# Side-chain replacements in a minibinder against RimI

Target, the ribosomal protein S18 acetylase RimI from Mesorhizobium: MFVRTASERDLPEASRLIGESLHAAYDAIYGADMVDGIARALYSRAALKTAIGRPLSEFLVADDGVAIAGVAFAAAPDDNDRVVDVLGLYVLPALQGRGIGGMLLQELEESFFETERIRLEVDARNLRALGFLEGEGYERKGERREEVLQATLVTLDKSLV

Starting binder, 63 residues: METLRELLEIIAVMARLAYGGFFDDELAKNVFDGFKEHFSDYFKEDDSSDEESYEEFKSLVKQ

The two are predicted to dock like this:
């Protein structure tokens, strides 16, 4: 298992992997049809192709030598290149709990040379993600209510300096 | 979810979470087209044109 930058050839498999992960996490909350629509619209091959070409971003895959086991995506905000936002971190449901998420996250942390802080938002109900991130050295910094999703989003960050 | 507007609001928030402040016109079009394809019944039941809905989607993503 090694982490590498995604190429265009990885995108069909990455799209399917993200879709599977979204279904596992959100079908019970939003219903499978809504999740399928979200996955197809936001994480299609075409959308990912646009994202993979983004300056000041990294799109990584965990490669086991046969197939993609996980993906991660992070980008600097337009107005602050000393901070990086992790926008996606996905591991195939059947492969979770094997340290693959940690490998992806640690490589993202090393991918931005002048970045001082790395941060994420996580649904407060996602106790496993919160525990994982705290185990990786992230600290909770605040919460906000996202009324459209009826969700409380927790911000976590970590100093890289 | 009962209306096109409510659906657009949900997708716009999810788009902001998925791509952050990065959401150029090419990405916006790709996302909107996939969204319209999957949820076509909502678009058929609404009076707004596709162009009007696309502009509303882009505006919501910027919030």
């Amino acid at each position: 298992m090694f982490v590498r930058t995604a190429s265009e050839r990885d995108l069909p498999e990455a799209s399917r992997l993200i879709g599977e992960s979204l279904h596992a996490a959100y079908d019970a909350i939003y219903g499978a049809d809504m999740v399928d629509g979200i996955a197809r619209a936001l994480y299609s091959r075409a959308a990912l192709k646009t994202a993979i070409g983004r300056p000041l971003s990294e799109f990584l895959v965990a490669d086991d030598g046969v197939a993609i086991a996980g993906v991660a995506f992070a980008a600097a905000p337009d107005d602050n290149d000393r901070v990086v936002d992790v926008l996606g971190l996905y591991v195939l449901p059947a492969l979770q709990g094997r340290g693959i998420g940690g490998m992806l996250l640690q490589e993202l942390e090393e991918s931005f040379f002048e970045t001082e802080r790395i941060r994420l938002e996580v649904d407060a109900r996602n106790l496993r993600a919160l525990g994982f991130l705290e185990g990786e050295g992230y600290e909770r910094k605040g919460e906000r209510r996202e009324e459209v999703l009826q969700a409380t989003l927790v911000t976590l960050d970590k100093s890289l300096v | 979810m009962e209306t096109l507007r409510e659906l657009l609001e949900i997708i716009a928030v999810m788009a902001r979470l998925a791509y952050g402040g990065f959401f150029d016109d090419e990405l916006a079009k790709n996302v909107f087209d996939g969204f319209k394809e999957h949820f076509s019944d909502y678009f058929k039941e609404d009076d707004s044109s596709d162009e009007e809905s696309y502009e509303e989607f882009k505006s919501l993503v910027k919030q």

## The site

Binder helix 1 lay along target M34, I38, Y43, V148 and L149. A connecting loop passed target R54, and helix 2 followed the target's surface from T50 to D33. All structures and binding outcomes here came from computational prediction, and none was measured.

Each variant was made from the incumbent, the best design so far, and compared with it. Numbered positions always refer to the binder.

## The loop and its flanking helices

I'd call F to M at position 22 with L to M at position 27 neutral for predicted binding. Binder M22 added target A51 and A75 to the old R54 contact, while M27 kept target T50 and traded A47 for A51. Flexible methionine apparently served as well as the original hydrophobic residues. The incumbent stayed.

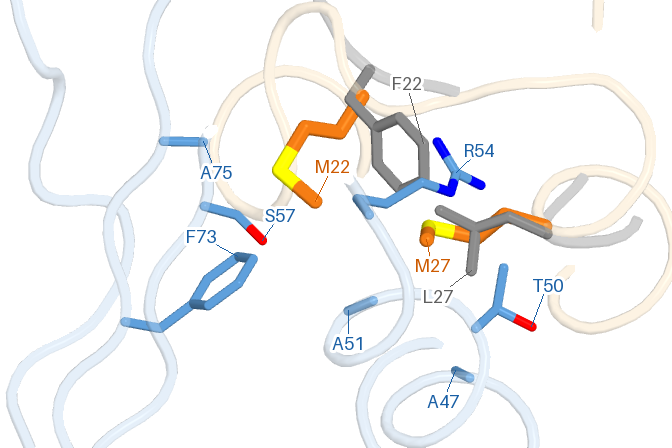
F to M at position 22 and L to M at position 27 near target T50, A51 and R54, with old side chains gray, new ones orange and target residues blue. These views use one predicted model apiece and draw its polar contacts as dashes; the text goes by what most predictions agree on, which may be fewer bonds.

Introduced together, V to Y at position 13, Y to L at position 19, G to Y at position 20 and F to T at position 39 were a large predicted setback. The variant could not be placed reliably and was dropped. Binder V13 had rested against target E146, V148 and L149, and Y19 had hydrogen-bonded to the target's L42 backbone, which a leucine side chain cannot do. No single cause could be isolated.

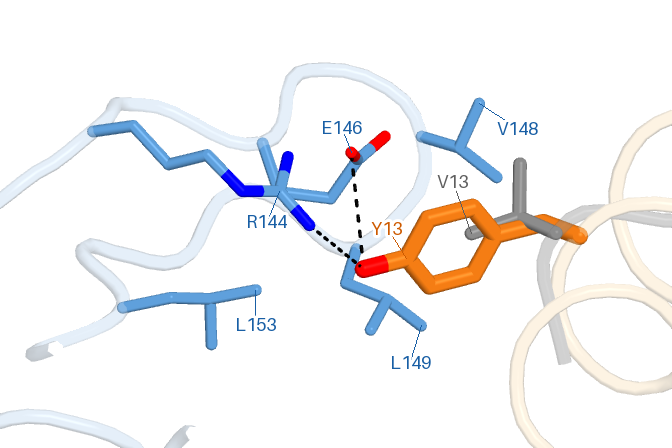
V to Y at position 13, with target E146, V148 and L149.

Modeled next were M to V at position 1 and I to L at position 10, which appeared to leave binding unaffected. Binder V1 still met target M34, and L10 reached beyond target V148 to Y30, M34 and I38. Binder L17 and N30 lost contacts, perhaps offsetting that gain. Neither replacement was kept.

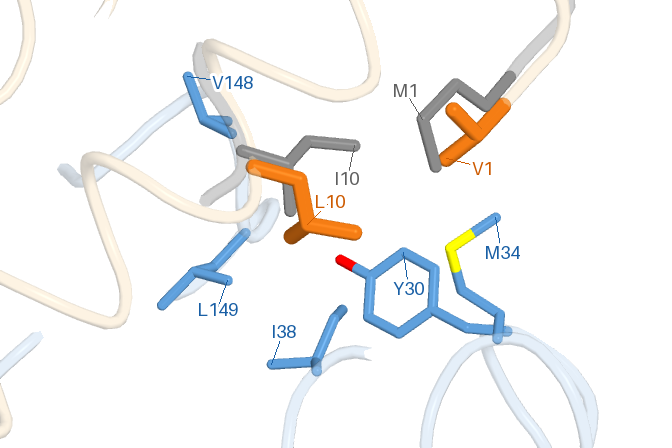
I to L at position 10 and M to V at position 1, with target Y30, M34 and V148.

Between the incumbent and a variant with N to W at position 30 and V to Y at position 31, the better predicted binder was the incumbent, by far. Binder W30 met only target A46, as asparagine had, and Y31 exchanged target A41 for A47. Binder I11, L17 and L27 lost contacts, suggesting that the bulky rings disturbed the wider fit.

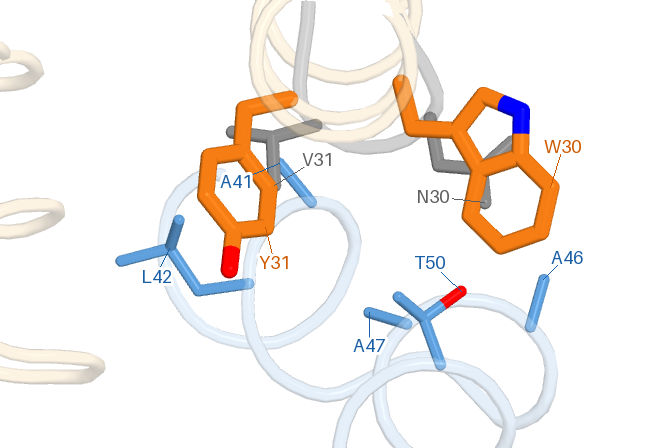
V to Y at position 31 and N to W at position 30, with target A41, L42 and A46.

## The helical faces

I'd call E to K at position 9, M to F at position 14, F to Q at position 22 and F to L at position 23 jointly neutral in prediction. Binder F14 added target L22, Y26, Y30 and V148 to methionine's partners, while Q22 left target R54 for D78. Positions 9 and 23 had little contact before or after. The broader packing brought no net gain, and the incumbent stayed.

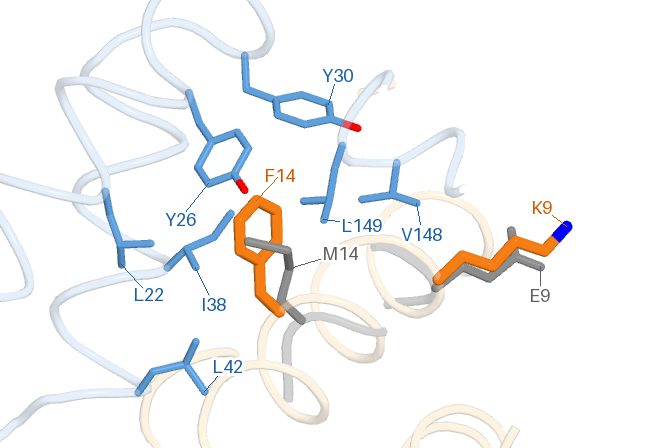
M to F at position 14 and E to K at position 9, with target Y26, Y30 and V148.

In this binder, A to W at position 15 with G to D at position 21 was a predicted improvement. Binder W15 rested on target L42, which alanine had only grazed, and M14 also gained that contact. Binder D21 found no lasting partner. More cover for the hydrophobic leucine may have helped, but credit could not be divided. This variant became the incumbent.

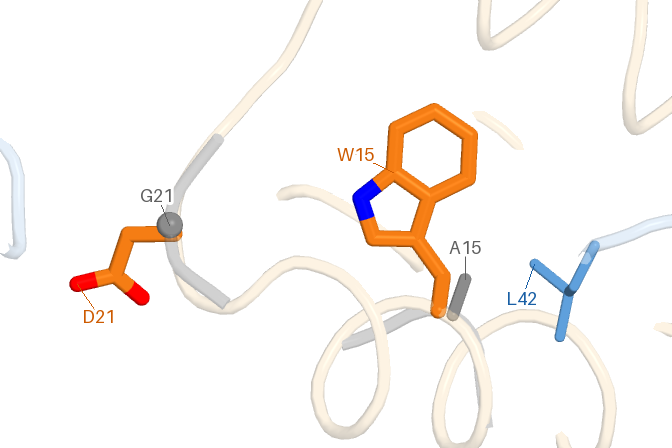
A to W at position 15 and G to D at position 21, with target L42.

Modeling E to Y at position 2, V to I at position 31, F to L at position 35 and F to Q at position 39 indicated impaired binding. Binder Y2 gained target M34, but I31 lost target L42, and neither L35 nor Q39 held a contact. Binder H38 also lost its hydrogen bonds to target D33. Helix 2 seemed to have loosened, and the variant was dropped.

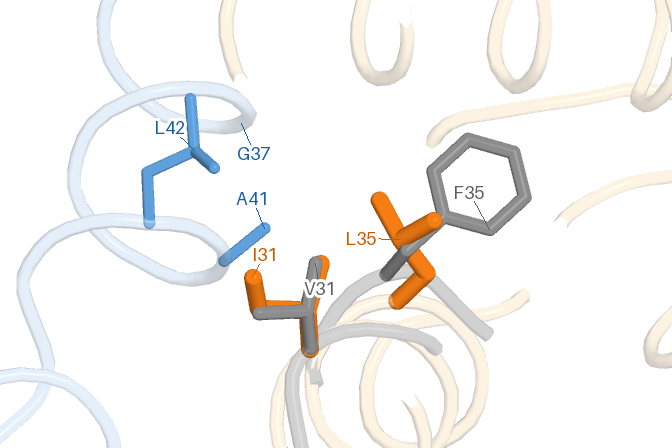
V to I at position 31 and F to L at position 35, with target G37, A41 and L42.

Against a variant with Y to W at position 19, D to E at position 24, L to H at position 27 and F to M at position 39, the incumbent was predicted to bind far better. Binder W19 spread across target Y43, L48, A51 and F73 but lacked the hydrogen bond to the L42 backbone. Binder H27 hydrogen-bonded to target T50, E24 drew away from it, and M39 traded target M34 for I38. Losing the tyrosine hydroxyl may have outweighed the gains.

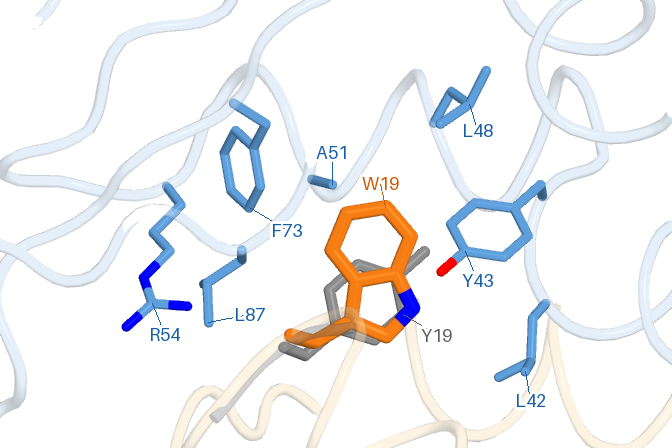
Y to W at position 19, with target L42, Y43 and F73.

## The end of helix 1

I'd call L to V at position 17, D to N at position 21, N to D at position 30 and F to L at position 35 neutral for computed binding. Position 17 remained at the fringe of the contact, and position 21 stayed free. Binder D30 eased off target A46 while L35 settled against target A41. These small shifts may have balanced, and none was kept.

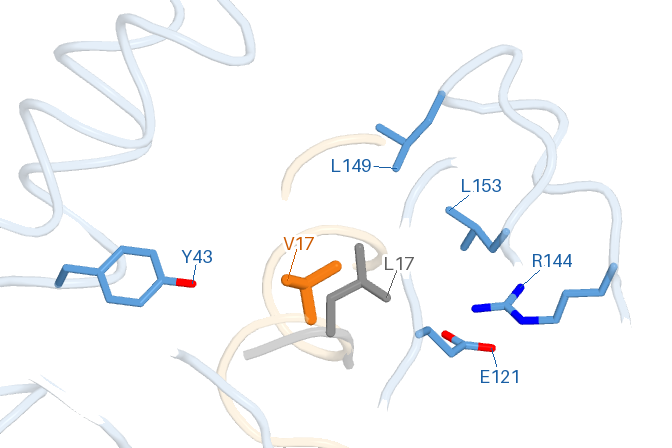
L to V at position 17, with target Y43, L149 and L153.

Introduced as a pair, L to I at position 17 and A to P at position 18 made a neutral change in predicted binding. Binder I17 only brushed the target, as leucine had. Binder P18 kept target Y43 and added F73. Proline was perhaps tolerated because it is compact and sat near the helix's end. The incumbent stayed.

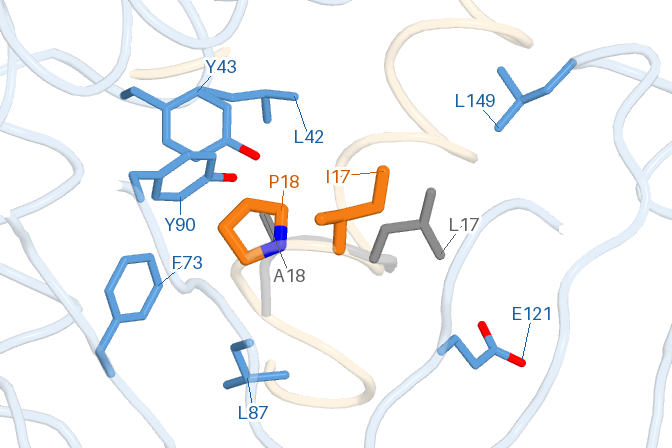
A to P at position 18 and L to I at position 17, with target Y43, F73 and L87.

The modeled combination of L to R at position 17, A to Y at position 18, Y to Q at position 19 and F to E at position 22 appeared to impair binding greatly. Binder R17 and E22 formed salt bridges with target E121 and R54, respectively, and Y18 stayed against target Y43. However, Q19 lost the hydrogen bond to target L42. Charge pairs cost water contacts to form and may have been poor compensation. The variant was discarded.

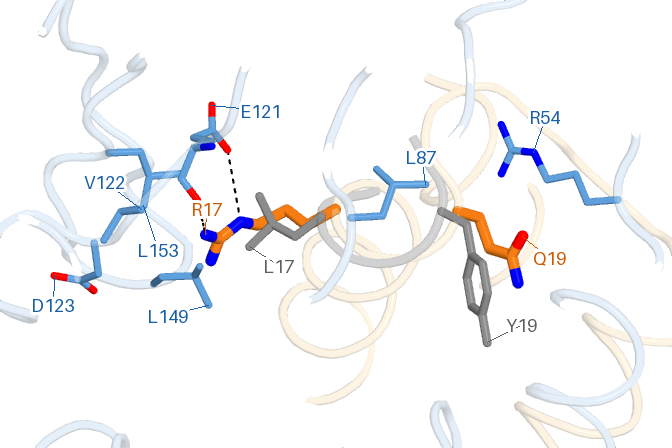
L to R at position 17 and Y to Q at position 19, with target R54, E121 and L153.

Of the incumbent and a variant with A to W at position 18, G to H at position 20, N to Y at position 30 and V to M at position 31, the incumbent was much the better predicted binder. Binder W18 reached past target Y43 to L48, F73 and Y90, and H20 hydrogen-bonded to target D85. Binder Y30 gained no partner, and M31 lost target A41. Crowding was possible, but the contacts did not explain so large a fall.

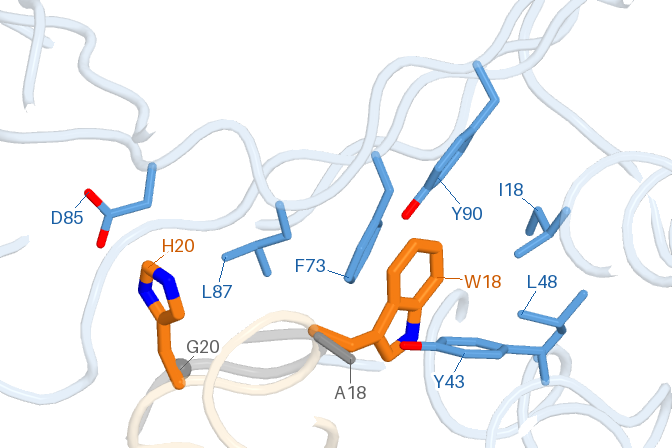
A to W at position 18 and G to H at position 20, with target Y43, F73 and D85.

## The patch around target M34

I'd call I to E at position 10 with M to F at position 14 a predicted winner. Binder E10 kept target M34 and V148 and added L149, presumably through its aliphatic stem. Binder F14 gave up target L42 for Y30 and M34, a suitable setting for an aromatic ring. Since F14 had appeared in a neutral variant, any benefit may have depended on its neighbors. This became the incumbent.

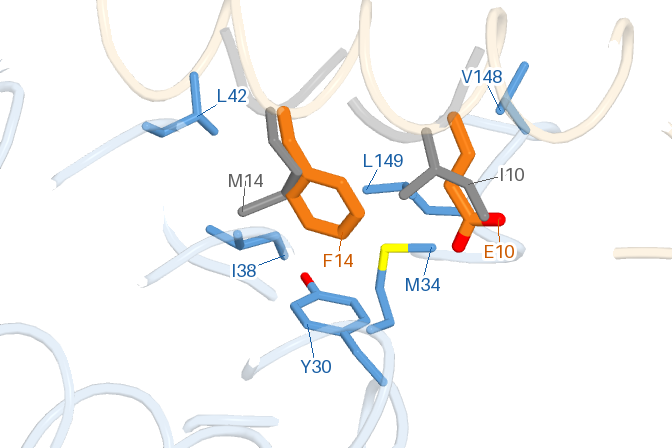
M to F at position 14 and I to E at position 10, with target Y30, M34 and L149.

## The loop and helix 2

Introduced here, D to F at position 21 with F to G at position 22 was a predicted setback. Binder D21 had by now acquired a salt bridge to target R54 and a hydrogen bond to the D78 backbone, and F21 made neither. Binder G22 lost the ring's packing against target T50 and R54. The loop probably lost its hold, and the incumbent stayed.

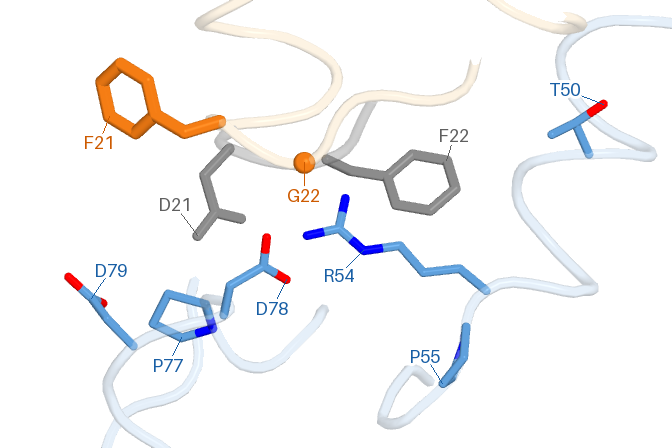
D to F at position 21 and F to G at position 22, with target T50, R54 and D78.

Modeled together, E to R at position 2, W to A at position 15, F to Q at position 22 and N to I at position 30 appeared to enhance binding. Binder I30 covered target A46, A47 and T50, a nonpolar patch asparagine had hardly reached. Binder Q22 met target A75 and made a backbone hydrogen bond to R54, which binder D24 now paired with. Binder R2 and A15 made only glancing contact, so W15 was evidently dispensable in this setting. All were carried forward, none with separate credit.

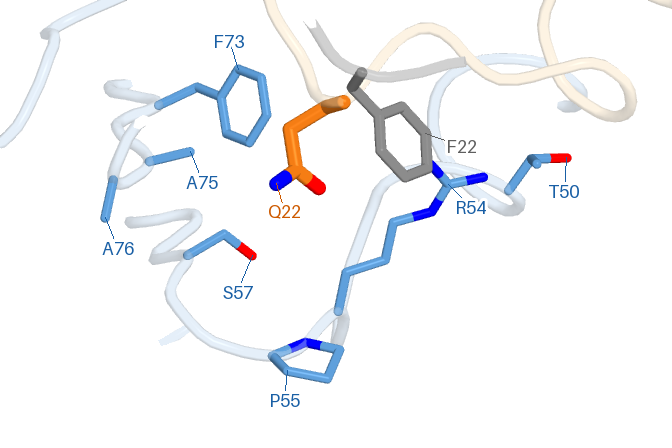
F to Q at position 22, with target T50, R54 and A75.

Between the incumbent and a variant with D to I at position 21 and L to K at position 27, prediction favored the incumbent. Binder I21 touched target P77 and D78 but lost the hydrogen bond. Binder K27 hydrogen-bonded to target T50, yet gave up leucine's packing and put a positive charge near target R54, a likely repulsion.

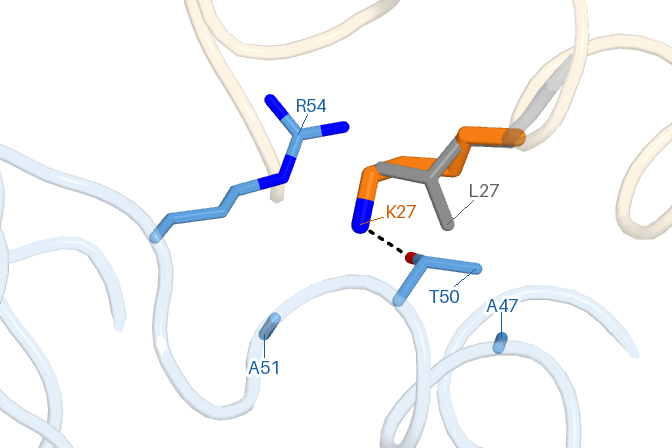
L to K at position 27, with target A47, T50 and R54.

I'd call I to P at position 11, A to V at position 18, I to T at position 30 and F to H at position 35 a heavy loser for predicted binding. No dependable complex emerged, and the variant was dropped. Proline may have broken helix 1 beside target M34, while more polar residues replaced those covering target A41, L42 and A46. The causes could not be separated.

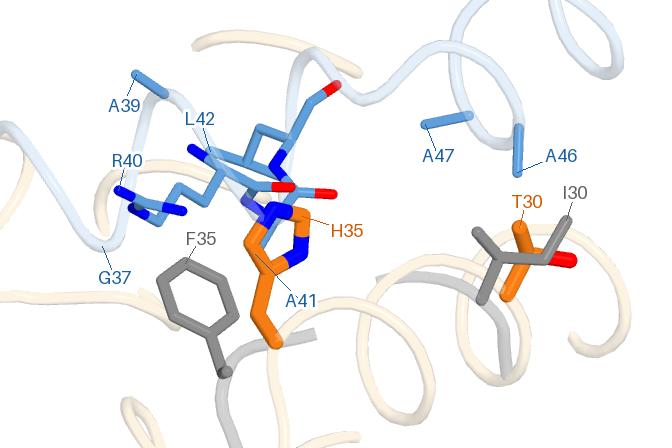
F to H at position 35 and I to T at position 30, overlaid on the incumbent's pose beside target A41, L42 and A46.

## What this target wants

The best design carried R2, E10, F14, D21, Q22 and I30. It had a confidently modeled interface and was predicted to bind far better than the start.

Its sequence: MRTLRELLEEIAVFARLAYGDQFDDELAKIVFDGFKEHFSDYFKEDDSSDEESYEEFKSLVKQ

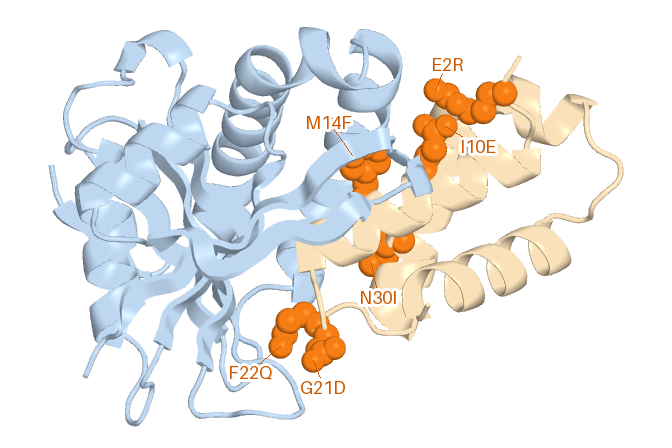
The whole final complex, with the target pale blue, the binder pale orange and side chains differing from the start as orange spheres.

The predictions favored a largely hydrophobic face with a few polar anchors, although grouped replacements left individual assignments tentative. On binder helix 1, they favored V13 against target V148 and L149, E10 with F14 around target M34, and a compact residue at position 18. Binder Y19 offered both a ring and a hydrogen bond to target L42, and every variant replacing it fared far worse.

In the binder's loop, the favored arrangement put D21 by the target's D78 backbone and Q22 and D24 by target R54. On helix 2, it used aliphatic L27, I30 and V31 over the target's L42 to T50 stretch, F35 and F39 around target G37, and H38 against target D33.

The predictions disfavored aromatics at positions 30 and 31, hydrophobic residues at position 21, lysine at position 27 and proline in the middle of helix 1. Extra contacts or salt bridges alone did not ensure better predicted binding.